Interviewer: The target is the protein component of ribonuclease P from Bacteroidota: MKFDLKKSERIHHRDEIQMLFTKGKTFVDFPFRVIYLSVPKETEAVKIAVSIPKKKIKKAVDRNLLKRRTKEAYRLNKHSLKSAIAKQEFTLLIMFIFQSKEILPFMEIQDKINRILLRLEKLYGKTD

The starting design is an 81-residue minibinder: SLKEELEEELTKIDDETQRLGKKFFKEAEKEVKEMLKKGEITEDEKDETLIDLTVEKLVEVLAPKQGKKIEIQKALEKLEQ

The two are predicted to dock like this:
Amino acid sequence: MKFDLKKSERIHHRDEIQMLFTKGKTFVDFPFRVIYLSVPKETEAVKIAVSIPKKKIKKAVDRNLLKRRTKEAYRLNKHSLKSAIAKQEFTLLIMFIFQSKEILPFMEIQDKINRILLRLEKLYGKTD
Amino acid sequence: SLKEELEEELTKIDDETQRLGKKFFKEAEKEVKEMLKKGEITEDEKDETLIDLTVEKLVEVLAPKQGKKIEIQKALEKLEQ
């Protein structure tokens, strides 16, 4: 099982970004707002983006730290969701938007990311 | 019915969220083009900047709507129990 996070697993095409912000569904599991959308199937089952708003976290070094912690939490916990979506005829786009003004420790971020990923897995496991 | 009224309110919130998302994405896209032109960002930074600018605009206006959406979703869960 590989725990890397390749560039292909990140949202970076302008059209994907546009679709996510214009058609994406949302929920909140504080400290994250999650925007997600199923799109026509690509090689990757799941693609992610992470955004840490300046209005929440003022210092760039702190935003970079939180972004890395969030990506790490995803990287370590992504496989169950990826396996579930790989069976489907679509690719899932997920954006994690940090909503807290506090710098959270890795374990707290990981717990929340894992809950979000399980929620999404459950949502798409019922799409019959 | 109460269920239908709650579902209609959720739809209105989601429609407004999509409308604002489209608006703010277009605004952020114009800003990114200008920043590239001025050399303030590189091409490699374009997509991340586009995401971050769009999010900054959305965060300010979505907070009140999210509270209402959560309340409606909880109410719908109770009706379906």

How does it sit?

Designer: Every structure and binding effect here is computed, and none is measured. The binder's second helix lays Leu50, Ile51, Thr54, Val55 and Leu58 across a hydrophobic patch that includes target Ile17, Phe21, Met95 and Ile97. Nearby binder acids pair with target Lys55 and Lys67. From the first helix, Phe25 rests against target Arg14, Ile17 and Gln18, while Glu29 forms a salt bridge with Arg14.

Interviewer: Which direction does binding move with F25Y?

Designer: Sharply downward, in the prediction. Tyrosine keeps target Ile17 and Gln18 but loses Arg14, and binder Asp52 and Glu56 lose contacts too. The added hydroxyl may be hard to accommodate here.

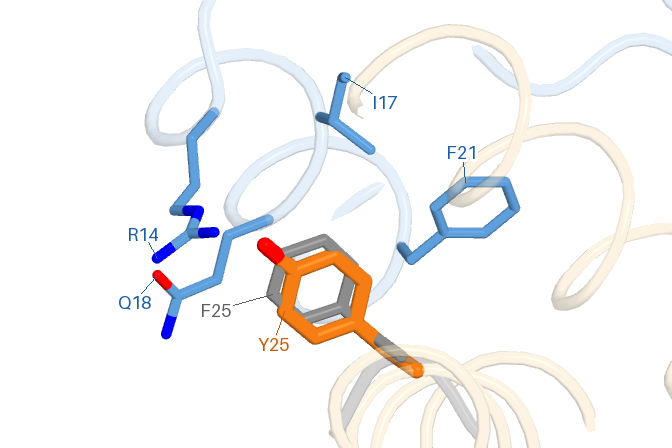
F25Y beside target Arg14, Ile17, Gln18 and Phe21, with the old side chain gray, the new one orange and target residues blue. These views use one predicted model apiece and draw its polar contacts as dashes; some don't hold up in repeat predictions, and the text doesn't count them.

Interviewer: Could L62Y cost the binder some grip?

Designer: Yes, the modelled grip loosens. Leucine only grazes target Arg33, whereas tyrosine settles against target Phe21. That looks like a gain, so the contacts don't explain the decline.

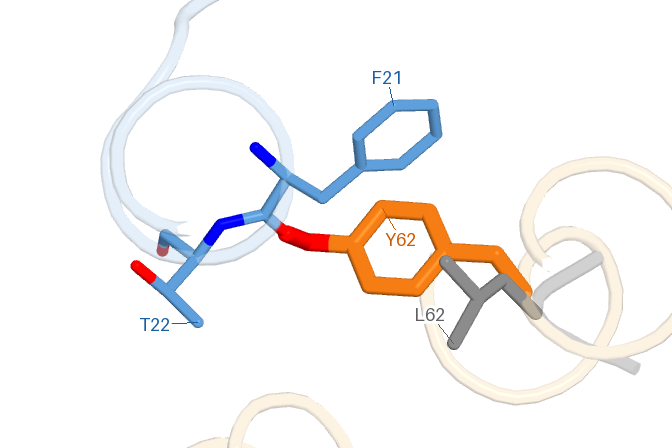
L62Y near target Phe21 and Thr22, with the old binder overlaid on the new pose.

Interviewer: Imagine a version differing from the parent, our best design so far, only by Q66F. How would its affinity compare?

Designer: Predicted affinity is lower. Glutamine touches target Val28 and hydrogen-bonds to Arg33. Phenylalanine meets target Phe21, Arg33 and Ile35 in a different pose, but cannot make that bond, which may be the cost.

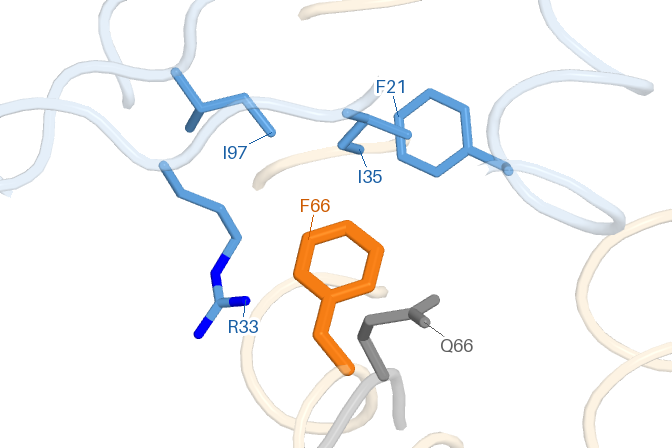
Q66F with target Phe21, Arg33, Ile35 and Ile97, the old binder superimposed on the new pose.

Interviewer: Does E56I improve binding, or is it a liability?

Designer: It's a large predicted liability. Glutamate lies against target Pro53 and Lys54 and hydrogen-bonds to the backbone of Lys54 and Lys55. Isoleucine merely brushes Lys55, and binder Asp52 loses its salt bridge to target Lys67. This loop seems to need a polar partner.

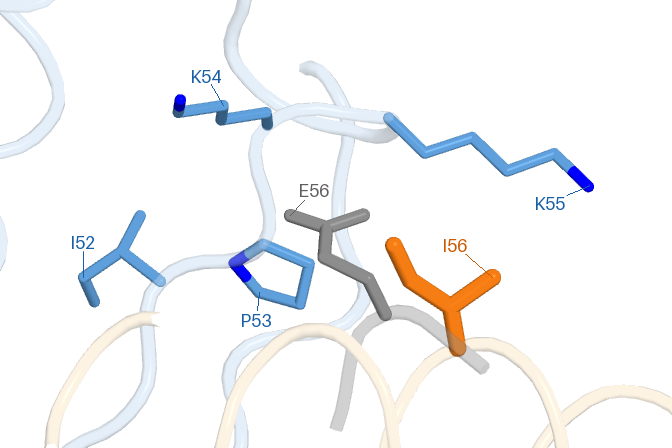
E56I beside target Ile52, Pro53, Lys54 and Lys55.

Interviewer: For F25W, which way does binding change?

Designer: Neither way, as computed. Tryptophan keeps target Arg14 and trades Ile17 and Gln18 for His13. The pose shifts, breaking binder Glu29's salt bridge but bringing binder Thr17 against target Phe21 and Thr22. Gains and losses may cancel.

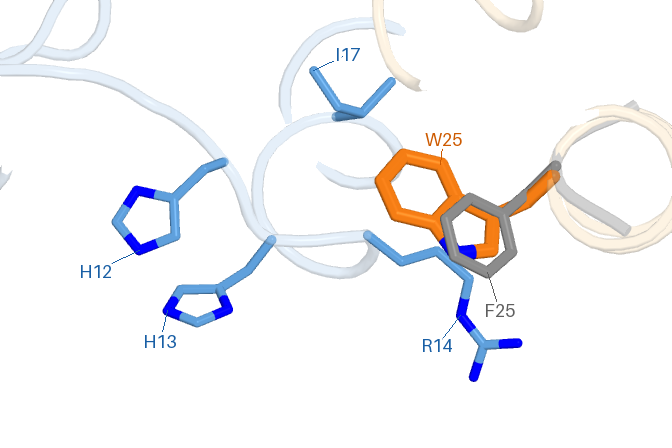
F25W near target His12, His13, Arg14 and Ile17, with the old binder laid over the new pose.

Interviewer: Judge E29H: does binding drop?

Designer: Yes, it's predicted to drop. The salt bridge to target Arg14 disappears, and histidine finds no lasting partner. The pose shifts, pulling binder Phe25 off target Ile17 and Gln18. The negative charge probably helps anchor the first helix.

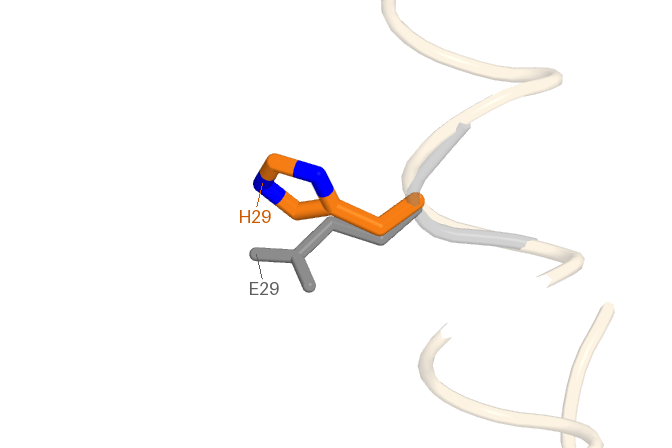
E29H, with the old binder overlaid on the new pose and no target residue close enough to draw.

Interviewer: Where does F25H take binding?

Designer: Steeply downward, by the prediction. Phenylalanine's contacts shrink to a faint touch on target Arg14, and the binder adopts another pose. A smaller, more polar ring is probably a poor cover for target Ile17.

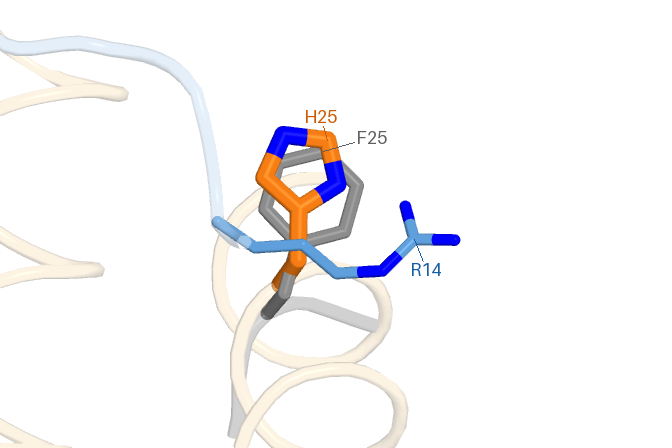
F25H near target Arg14, with the old binder superimposed on the new pose.

Interviewer: Could Q66I weaken the binder's hold?

Designer: Yes, the expected hold weakens. Isoleucine gives up the contact with target Val28 and the hydrogen bond to Arg33, only skimming Phe21 and Arg33 in a shifted pose. With both hydrophobic replacements faring worse, glutamine's polar tip seems useful.

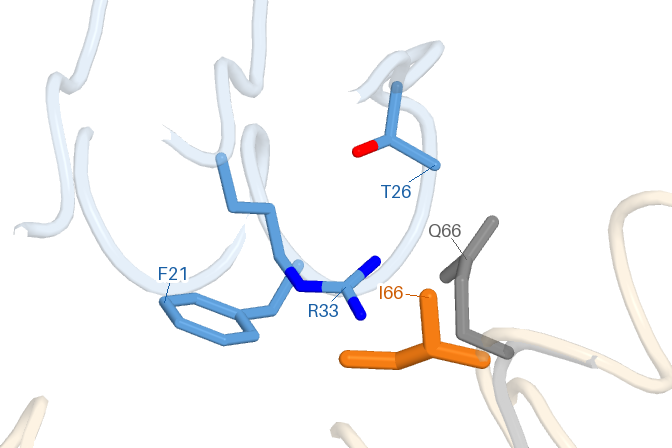
Q66I with target Phe21, Thr26 and Arg33, the old binder laid over the new pose.

Interviewer: Suppose only V55A separates a variant from the parent. How does affinity compare?

Designer: Predicted affinity is higher, so this becomes the parent. Alanine keeps target Phe21 and Ile97 while releasing Ser51 and Pro53. Elsewhere, binder Gln18 gains a hydrogen bond to target Lys23's backbone, and binder Lys69 one to target Thr26. A smaller side chain may let the helices seat better.

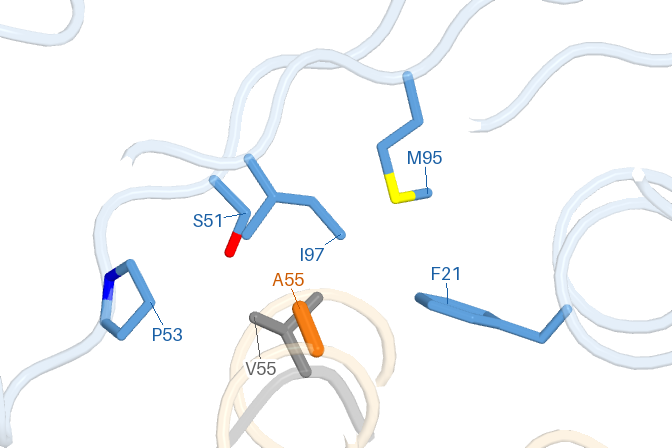
V55A among target Phe21, Ser51, Pro53, Met95 and Ile97.

Interviewer: Is E29D a help or a liability?

Designer: Neither; it's neutral in the model, and the parent keeps glutamate. The shorter aspartate still forms the salt bridge with target Arg14, suggesting that charge matters more than length.

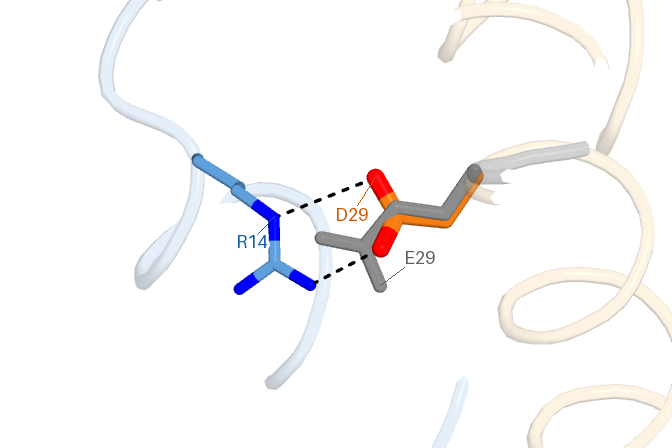
E29D beside target Arg14.

Interviewer: What is the direction of any change with L62N?

Designer: Downward: computed binding deteriorates greatly. In this parent, leucine rests against target Arg33, which asparagine hardly reaches. Binder Gln18 also loses its bond to target Lys23. Arginine's long side chain offers a surface to lean on, and a short polar residue probably uses it poorly.

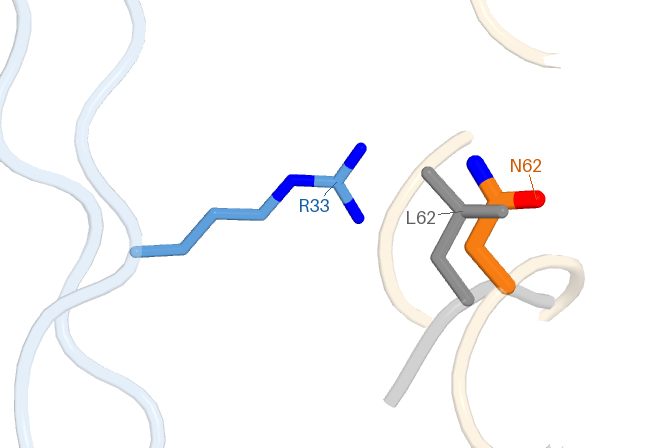
L62N beside target Arg33.

Interviewer: Does binding fall with Q73Y?

Designer: Yes, predicted binding falls. Glutamine lightly touches target Thr26 and Arg119, while tyrosine makes no stable contact. Hydrogen bonds from binder Gln66 to target Arg33 and binder Lys69 to target Thr26 vanish, so the harm may be indirect.

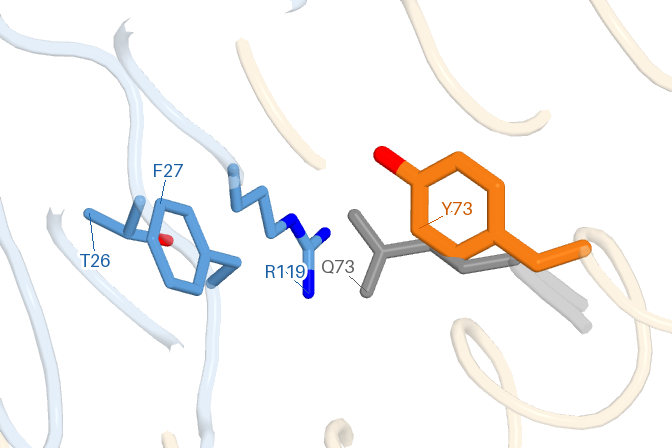
Q73Y near target Thr26, Phe27 and Arg119.

Interviewer: Which way does binding go with K69H?

Designer: Strongly upward in the prediction, and it joins V55A in the parent. Lysine hydrogen-bonds to target Thr26. Histidine instead lies along target Thr26, Phe27 and Val28 and takes over the Arg33 hydrogen bond from binder Gln66. Binder Asp14 and Thr17 also engage that strand. A compact ring that both packs and hydrogen-bonds seems to suit it, and shedding a positive charge near Arg33 may help.

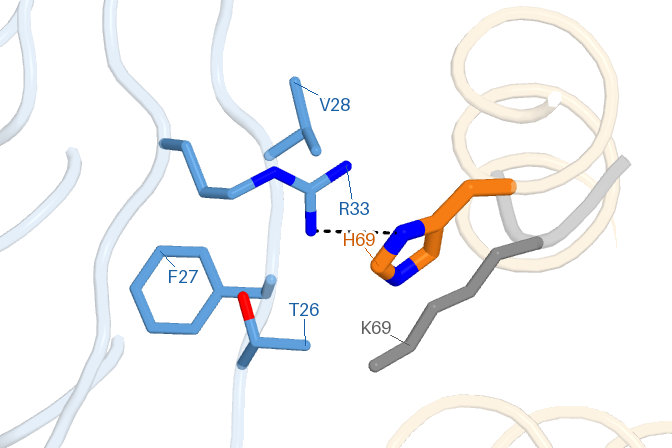
K69H with target Thr26, Phe27, Val28 and Arg33.

Interviewer: Might A55W cost some grip?

Designer: Yes, the modelled grip slackens. Tryptophan keeps target Ile97 and reaches Arg33 and Pro53, but leaves Phe21. Binder Asp52 loses its salt bridge, and binder Thr17 comes off target Thr26. Since alanine also beats valine, bulk here probably props the partners apart.

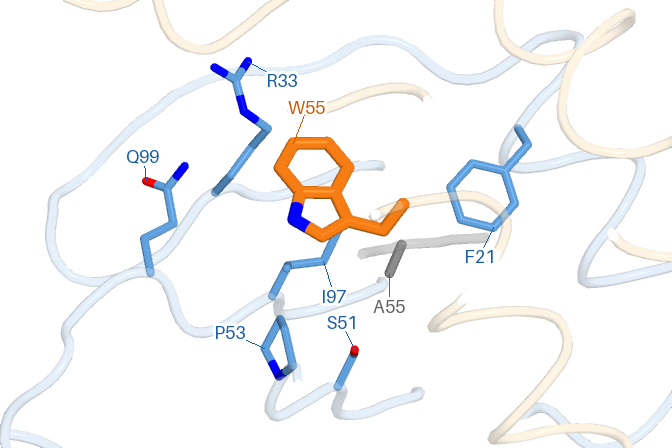
A55W among target Phe21, Arg33, Ser51, Pro53, Ile97 and Gln99.

Interviewer: Picture the parent with just L62F. How does affinity compare?

Designer: Predicted affinity is comparable, so leucine stays. Both side chains lean on target Arg33. Tyrosine and asparagine fare worse on earlier parents, which suggests a preference for fully nonpolar residues.

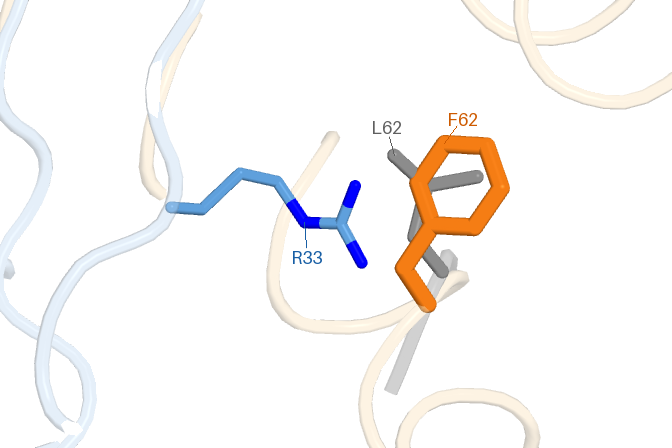
L62F beside target Arg33.

Interviewer: Does F25L help binding or hurt it?

Designer: Neither, as computed, and phenylalanine stays. Leucine retains target Gln18 but not Arg14 or Ile17, so those contacts appear dispensable in this parent. With tryptophan tolerated and tyrosine and histidine costly, hydrophobic character seems to matter more than having a ring.

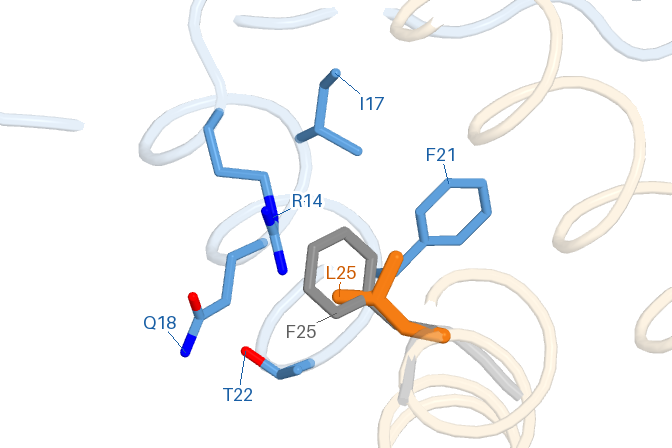
F25L near target Arg14, Ile17, Gln18, Phe21 and Thr22.

Interviewer: And for I70L, which direction?

Designer: No real change is predicted, so isoleucine stays. It sits against target Val28, which leucine only grazes. That contact probably contributes little.

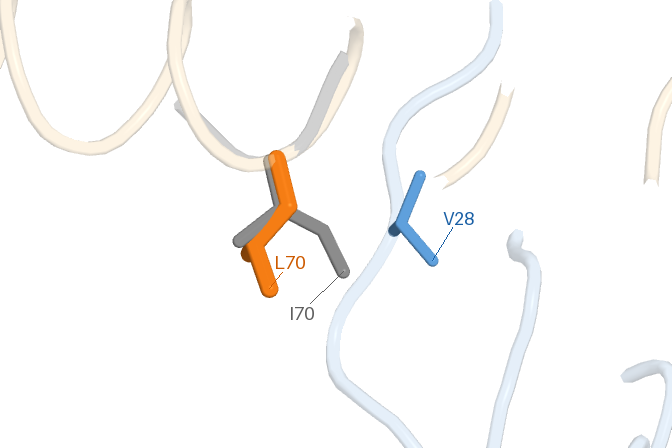
I70L beside target Val28.

Interviewer: Which design comes out best overall?

Designer: The one carrying V55A and K69H, with a confidently modelled interface and far better predicted binding than the start: SLKEELEEELTKIDDETQRLGKKFFKEAEKEVKEMLKKGEITEDEKDETLIDLTAEKLVEVLAPKQGKHIEIQKALEKLEQ

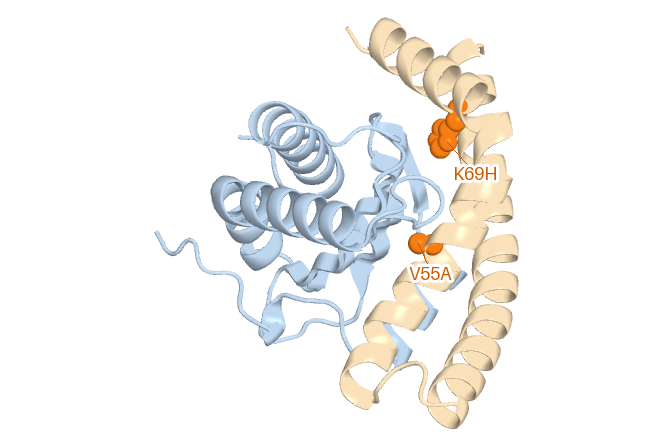
The whole final complex, with the target pale blue, the binder pale orange and side chains that differ from the start as orange spheres.

Interviewer: What does this target want from a binder?

Designer: The predictions favor a hydrophobic helix face over target Ile17, Phe21, Met95 and Ile97, with a small residue at binder position 55. They favor histidine at 69, against the target strand from Thr26 to Val28 and bonded to Arg33. Binder position 25 suits phenylalanine, leucine or tryptophan, and 62 suits leucine or phenylalanine.

Around that core, they favor an acid at binder 29 for target Arg14, glutamate at 56 for the target's Pro53 to Lys55 loop, and glutamine at 66 and 73. Binder Glu48, Asp52, Glu60 and Glu77 also pair with basic target residues, though no round tests them.

They argue against bulk at 55, tyrosine or histidine at 25, tyrosine or asparagine at 62, histidine at 29, tyrosine at 73, and hydrophobic replacements at 56 or 66.